Q: A tyrosine lies on a strand of this target, with arginines nearby and an acidic stretch farther along. The target is a leucine-rich repeat-containing N-terminal plant-type domain-containing protein from Selaginella moellendorffii, possibly just one domain of it.

Target: MRLSSNIITGRIPPELGQLTQVTGLYLDDNAIAGEIPRSLANLTSLQRMNLAQNRLTGKIPVEFLALKRLRYLNVSHNQLTGAIPDGAPLSTMDPENFAGNPGLCGKPLSPCPTKP

Starting antibody Fv: VH: DVQLQESGPSLVKPSQTLSLTCSVTGDSITNGSWSWIRKFPGNRLEYMGYVFNEGITGYNPSLKSRISITRDTSKNQYYLDLNSVTTEDTATYYCANRRGSYWGQGTLVTVSA VL: DIVLTQSPATLSVTPGNSVSLSCRASQSLFFELHWYQQKSHESPRLLIKAADTRMSGIPSRFSGSGSGTDFTLSINSVETEDFGMYFCQQKLEKLYTFGGGTKLEIK

In silico complex, binder last:
């Protein structure tokens, strides 16, 4: 599924998690807002997800650690926050694919701040 | 408006270290990742490696024991060090942002006794 | 390791004619195949990102297509400034490897 570089607004529908045979999900370069639905972790065949260059907020769902086939995730240039879920496959991904989210931290980016 | 410029020696002797500097203007090297690429005689391109924020690096396995890519954010520069060069390292060396939208002009480095 | 095989190695064309350049990958790249142009004595220039997305300022006679393992760069009505080297590059893995290149030259 590829809907890149359009003027799509609104939120990612949680119902996209029902498309269990999808191997690639490309929603990059739109005006999509809101949080990333945890139901996208139901896409167990997913190998690539590109959500870059949108207005996404909130955290990357911890449930994404269950995406055992996921080789590529790009969430760069959004408004995401919090720690990137700690573990494979996310911790080994390209750090540039998480850049442009001032609130994100943790592997493959710099460690999250700790209080002194 | 982003510009990259390679600098360093054009001739290096075998077994020495090849050291190059990339000077970046129009953007901060703390934004994103920065790469070194080389073009051999015969027009083959080889991706050598990259440096990211906080000094996180990735190196081509064929070069891993010989290559170091570092940066100096106060000078807005990043660097290539390639150790123990041979004549097979003769190439044109380019710096580029990792996305490939900005490239330096390239510098030919000849490795010869 | 991902191997990119470009064909043909050399393509001779009369200006005004159209051409297609091939890049084949040893494993699926999905859409992470990118095309560069390099003219004599110039640096590589990114033409097409993500298989089919033309970069700003690139003439519409350049187009990209394909997904998975088979990708094509098409140049409709080749102009004299188009001669030079064309490279494909994968960005699926962190080390962004290149194909061997296709030389586009005047017939």
């Amino acid at each position: 599924m590829r809907l890149s570089s359009n003027i799509i607004t609104g939120r990612i529908p949680p119902e996209l998690g029902q498309l269990t045979q999808v191997t690639g999900l490309y929603l990059d370069d739109n005006a999509i807002a809101g949080e990333i639905p945890r139901s996208l972790a139901n896409l167990t065949s997913l190998q690539r997800m590109n959500l870059a260059q949108n207005r996404l907020t909130g955290k990357i769902p911890v449930e994404f650690l269950a995406l055992k086939r996921l080789r590529y995730l790009n969430v760069s240039h959004n408004q995401l926050t919090g720690a990137i879920p700690d573990g494979a496959p996310l911790s080994t991904m390209d750090p540039e694919n998480f850049a442009g989210n001032p609130g994100l931290c943790g592997k493959p980016l710099s460690p999250c701040p700790t209080k002194p | 408006d982003v510009q990259l410029q390679e600098s360093g020696p054009s001739l290096v002797k075998p077994s020495q270290t090849l050291s190059l500097t990339c000077s970046v203007t129009g953007d901060s090297i703390t934004n994103g990742s920065w790469s070194w690429i080389r073009k051999f005689p015969g027009n083959r391109l080889e991706y050598m490696g990259y440096v990211f924020n906080e000094g996180i690096t990735g190196y081509n396995p064929s070069l891993k024991s010989r290559i170091s890519i570092t940066r100096d954010t106060s000078k807005n520069q990043y660097y290539l060090d390639l150790n123990s060069v041979t004549t097979e390292d003769t190439a044109t060396y380019y710096c580029a942002n990792r996305r490939g939208s900005y490239w330096g002009q390239g510098t030919l480095v000849t490795v010869s006794a | 390791d991902i191997v990119l095989t470009q064909s043909p190695a050399t393509l001779s064309v009369t200006p005004g004619n159209s051409v297609s350049l091939s890049c084949r990958a040893s494993q699926s790249l999905f859409f992470e195949l990118h095309w560069y142009q390099q003219k004599s004595h110039e640096s590589p220039r990114l033409l097409i990102k993500a298989a089919d997305t033309r970069m700003s300022g690139i003439p519409s006679r350049f187009s990209g297509s394909g997904s998975g393992t088979d990708f094509t760069l098409s140049i409709n009505s080749v102009e004299t400034e188009d001669f030079g080297m064309y490279f494909c590059q994968q960005k699926l893995e962190k080390l962004y490897t290149f194909g061997g290149g296709t030389k586009l030259e005047i017939k």

How are its mutants judged?

A: Each is compared with the reference, the best design so far. Every structure and effect is computed from a prediction of the interface, not measured. Numbering is sequential along each chain; HC and LC mark the antibody's heavy and light chains, and unmarked residues are the target's.

Q: HC S33 in CDR-H1 hydrogen-bonds to E96, LC Y96 hydrogen-bonds to D94, and LC L29 grazes R48. What do HC S33R, LC Y96H and LC L29S do together?

A: The mutant ranks lower, with no reliable binding pose. Arginine complements E96 in charge but may be too long for serine's place.

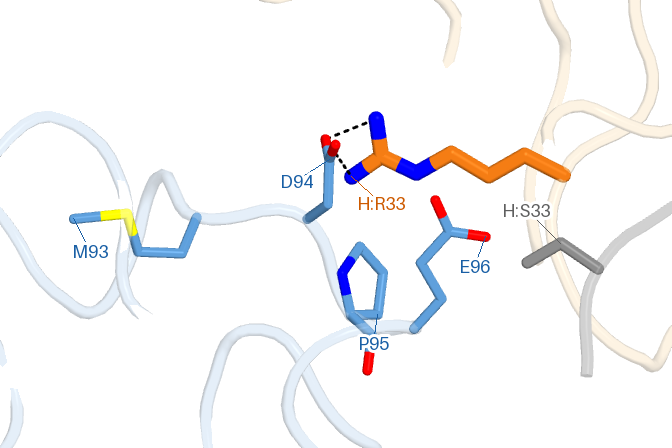
HC S33R near D94, P95 and E96, with the old side chain gray, the new one orange and target residues blue. Dashes in these pictures mark polar contacts in a single prediction; the text counts only contacts that most of the models share.

Q: What about HC S33H with LC L29E, at those same E96 and R48 contacts?

A: The pair is predicted to be damaging, and its placement is uncertain. HC 33 may need a small residue, but both mutants also change LC L29.

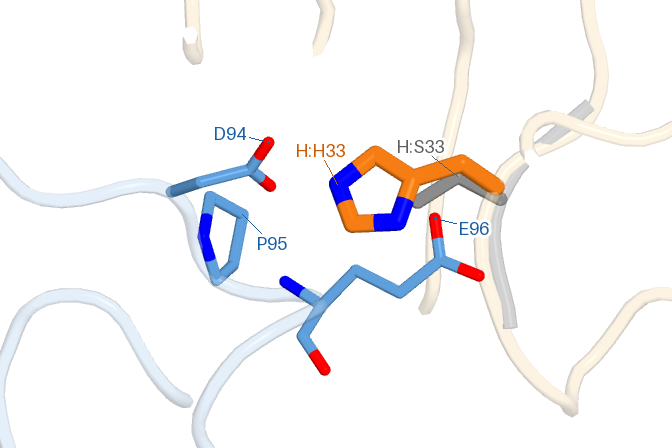
HC S33H overlaid on the reference pose near D94, P95 and E96.

Q: LC L92 in CDR-L3 packs against R48, while HC Y50 brushes P95 and LC T53 brushes R2. How do LC L92W, HC Y50L and LC T53S fare?

A: They rank lower, without a dependable pose. Tryptophan might crowd R48, though its effect cannot be separated from the others.

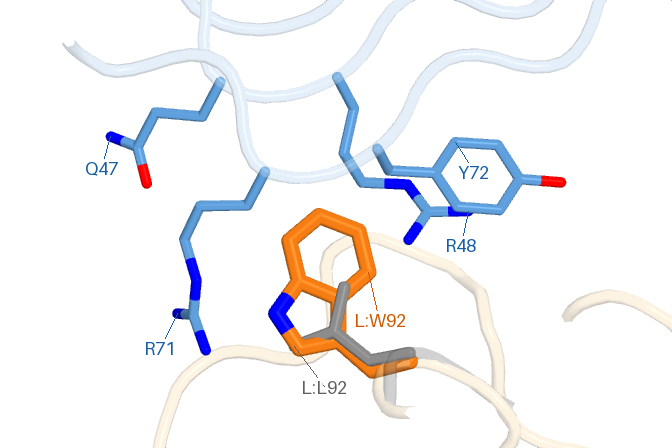
LC L92W overlaid on the reference pose near Q47, R48 and R71.

Q: LC K94 hydrogen-bonds to the T92 backbone and lies against D94, and HC E54 rests on S110. What follows from LC K94Y and HC E54R, plus LC L92I beside R48?

A: This set is predicted to be deleterious. No clear pose emerges, but losing a positive charge beside D94 is a plausible cost.

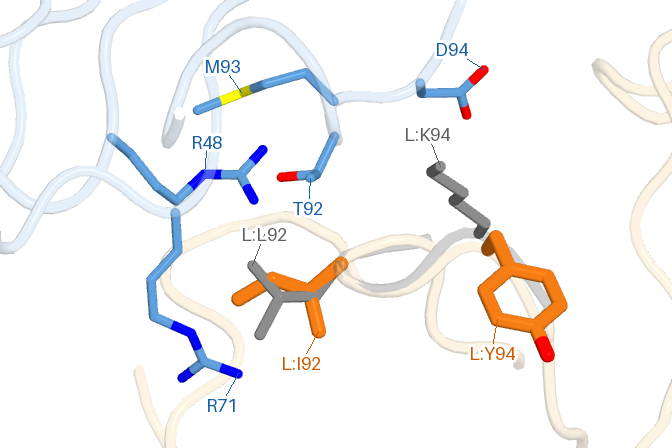
LC K94Y and LC L92I overlaid on the reference pose near R48, T92 and D94.

Q: And LC K94E and HC E54S at those T92, D94 and S110 contacts, with HC G32E where glycine skims E96?

A: The mutant ranks lower and cannot be placed with confidence. Both new glutamates would face acidic residues, so repulsion seems likely.

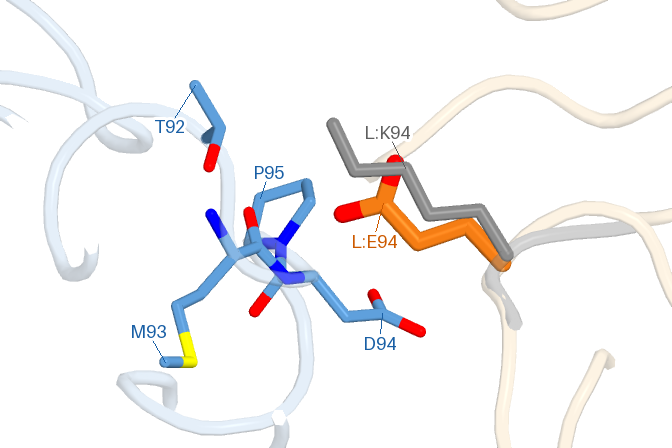
LC K94E overlaid on the reference pose near T92, D94 and P95.

Q: LC A50 in CDR-L2 makes a backbone hydrogen bond with R2. What does LC A50Q do?

A: It is predicted to be beneficial and becomes the reference. Glutamine keeps that bond and adds one to D28, probably because its amide reaches a carboxylate that alanine cannot. The gain comes despite the loss of a salt bridge between LC E93 and R71.

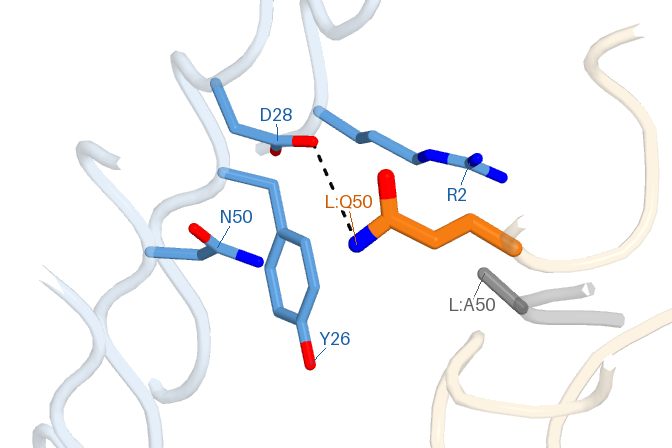
LC A50Q near R2, Y26, D28 and N50.

Q: LC F30 in CDR-L1 packs against Y26 and R48, and LC Y96 now only grazes D94. What happens with LC F30I and LC Y96W?

A: They rank far lower, leaving no trustworthy pose. Isoleucine may fit poorly where a flat ring lay, or tryptophan may be too bulky.

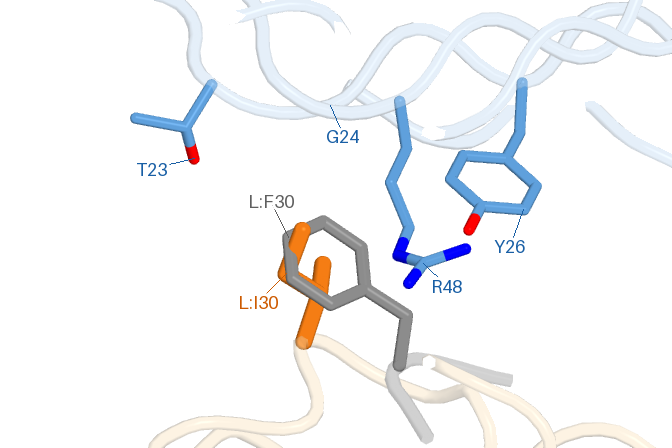
LC F30I near T23, G24, Y26 and R48.

Q: And LC F30Y alone, against the same Y26 and R48?

A: It is predicted to be severely damaging, and the pose becomes uncertain. Only a hydroxyl is added, which suggests a snug, nonpolar fit specific to phenylalanine.

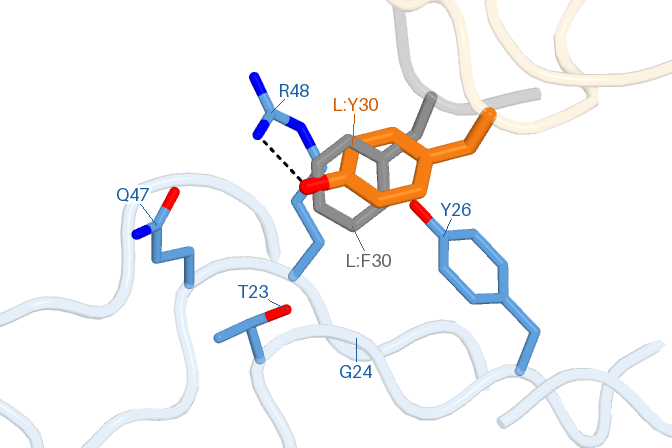
LC F30Y near T23, Y26, Q47 and R48.

Q: In CDR-H2, HC F52 contacts P95, A99 and L109, and HC I56 also meets P95. What of HC F52A with HC I56N?

A: The mutant ranks much lower, with no convincing pose. Together the substitutions presumably strip the hydrophobic cover from P95.

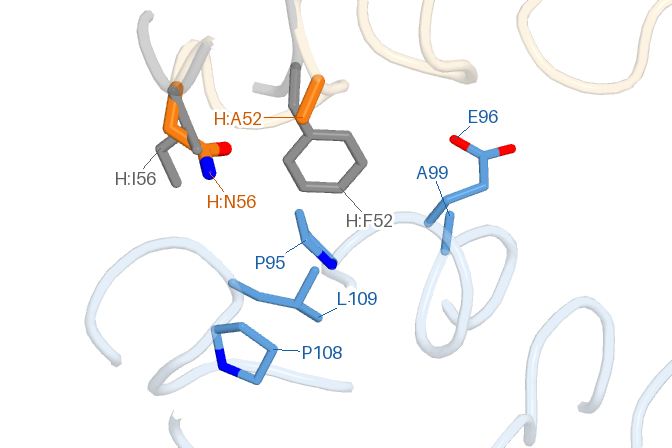
HC F52A and HC I56N overlaid on the reference pose near P95, A99 and L109.

Q: LC Q50 bonds to R2 and D28, HC I56 sits on P95, and HC G32 skims E96. How do LC Q50A, HC I56K and HC G32S compare?

A: They are predicted to be strongly deleterious, and the geometry is unresolved. Alanine cannot make the D28 bond, but the starting design docks with it, so the HC substitutions probably contribute.

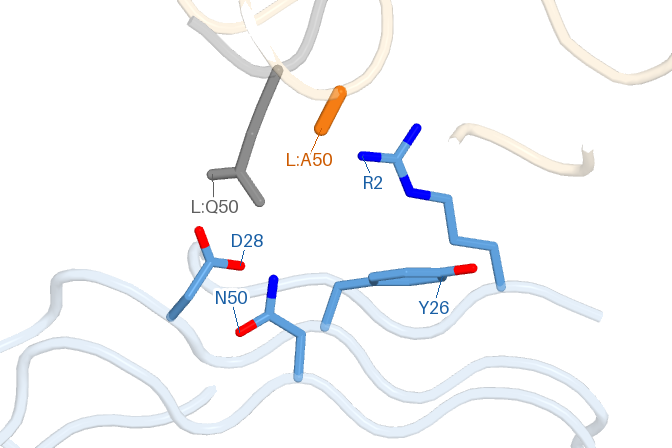
LC Q50A near R2, Y26 and D28.

Q: LC F31 packs against R2 and Y26, and LC K94 against D94. What comes of LC F31W with LC K94R?

A: The pair ranks far higher and is the new reference. Tryptophan extends the packing to M1 and G24, while arginine stays against D94 and recovers the hydrogen bond to the T92 backbone. LC E32 now engages Y26 and LC T53 bonds to R2, though HC F52 leaves L109. The broader ring and the guanidinium may both help; neither is tested alone.

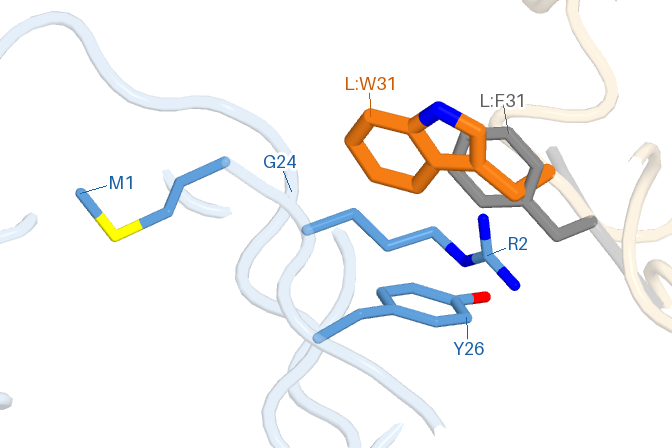
LC F31W near M1, R2, G24 and Y26.

Q: HC F52 now lies on P95 and E96, HC I56 on P95, and HC S101 in CDR-H3 has no lasting contact. What about HC F52Y, HC I56F and HC S101P?

A: These are predicted to be advantageous and are carried forward. Tyrosine keeps the old contacts, phenylalanine covers D94 as well as P95, and proline still makes no lasting contact. HC R99 gains salt bridges to D94 and E96 as HC R98 loses its bridge to D94. Aromatic rings often pack well on proline, which may explain part of this shared gain.

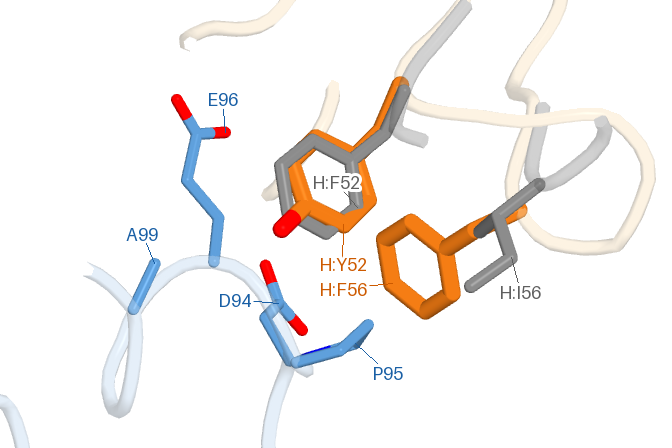
HC F52Y and HC I56F near D94, P95 and E96.

Q: HC Y52 covers P95 and E96, LC W31 spans M1, R2, G24 and Y26, and LC E32 binds Y26 and R48. How do HC Y52F, LC W31F and LC E32D fare?

A: They rank far lower. HC F52 holds the same contacts, but LC F31 touches only R2, and the shorter LC D32 keeps the R48 salt bridge while losing Y26. LC contacts with D28 and D29 also vanish, so a loosened grip around Y26 is the likely cause.

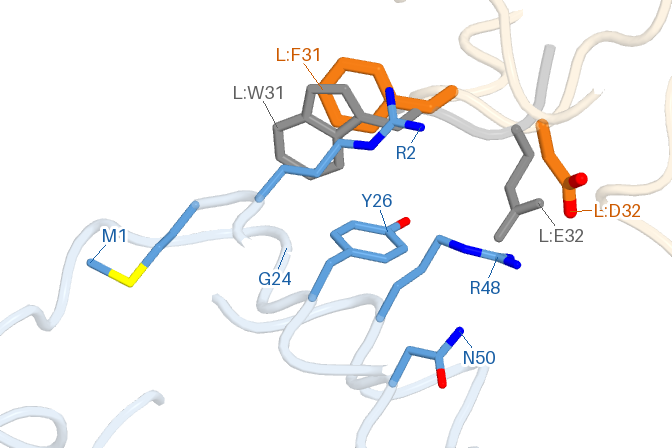
LC W31F and LC E32D near R2, G24, Y26 and R48.

Q: HC F56 covers D94 and P95, LC Q50 bonds to R2 and D28, and HC G32 skims E96. What do HC F56K, LC Q50N and HC G32K do?

A: The combination is predicted to be very damaging. HC K56 makes no stable contact, and HC K32 only brushes E96. LC N50 keeps the R2 backbone bond but seems too short for D28. Positive charge near the acidic stretch apparently cannot offset these losses.

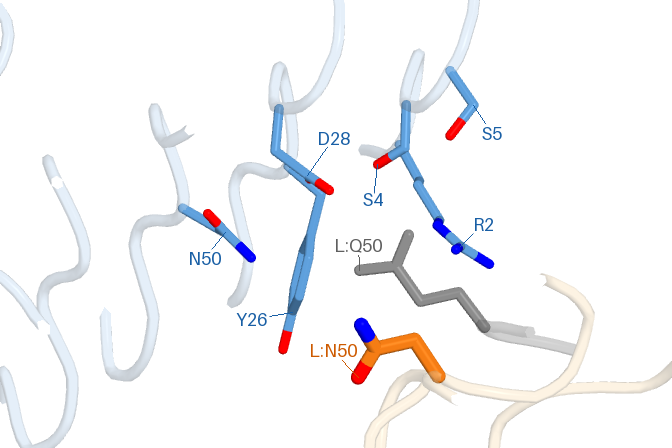
LC Q50N near R2, Y26 and D28.

Q: HC S33 hydrogen-bonds to E96, HC Y52 packs on P95 and E96, and LC L92 holds R48 by packing and a backbone bond. What about HC S33G, HC Y52R and LC L92K?

A: The mutant ranks much lower, with no credible pose. It removes a hydroxyl and a ring and puts lysine beside R48, any of which could hurt.

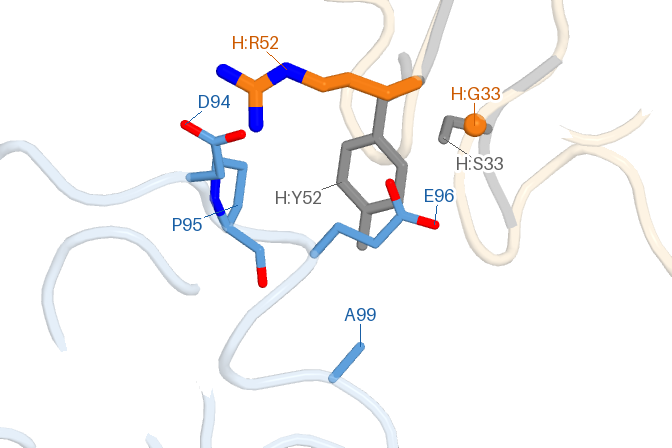
HC Y52R and HC S33G overlaid on the reference pose near D94, P95 and E96.

Q: Which design is best overall?

A: The one carrying HC F52Y, I56F and S101P with LC F31W, A50Q and K94R. It ranks far above the start, with a confidently predicted interface.

Final design: VH: DVQLQESGPSLVKPSQTLSLTCSVTGDSITNGSWSWIRKFPGNRLEYMGYVYNEGFTGYNPSLKSRISITRDTSKNQYYLDLNSVTTEDTATYYCANRRGPYWGQGTLVTVSA VL: DIVLTQSPATLSVTPGNSVSLSCRASQSLFWELHWYQQKSHESPRLLIKQADTRMSGIPSRFSGSGSGTDFTLSINSVETEDFGMYFCQQKLERLYTFGGGTKLEIK

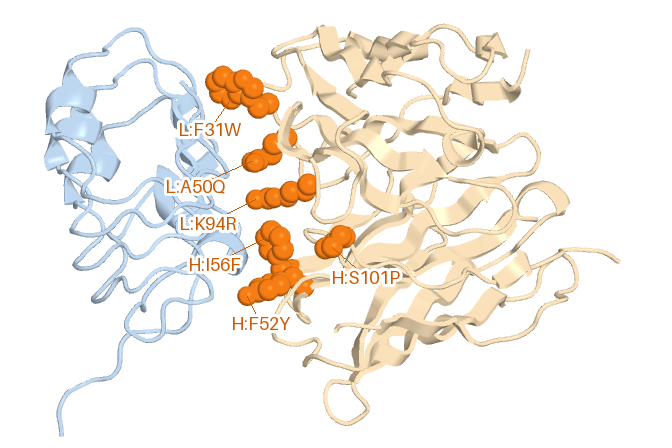
The final complex, with the target pale blue, the binder pale orange and side chains that differ from the start as orange spheres.

Q: What does this target want from a binder?

A: Around R2, Y26 and R48, the predictions favor phenylalanine at LC 30, tryptophan at LC 31 and leucine at LC 92, with LC E32 and LC D52 pairing with the arginines and LC Q50 reaching D28. Across D94, P95 and E96, they favor aromatic rings at HC 52 and 56, a small hydrogen-bonding serine at HC 33, and arginines at HC 98, HC 99 and LC 94.

They disfavor tyrosine at LC 30, shorter side chains at LC 31, 32 and 50, acids facing D94 or E96, and loss of the cover over P95. Only the preferences for LC F30 and LC Q50 rest on single substitutions; the rest are inferred from combinations and modelled contacts.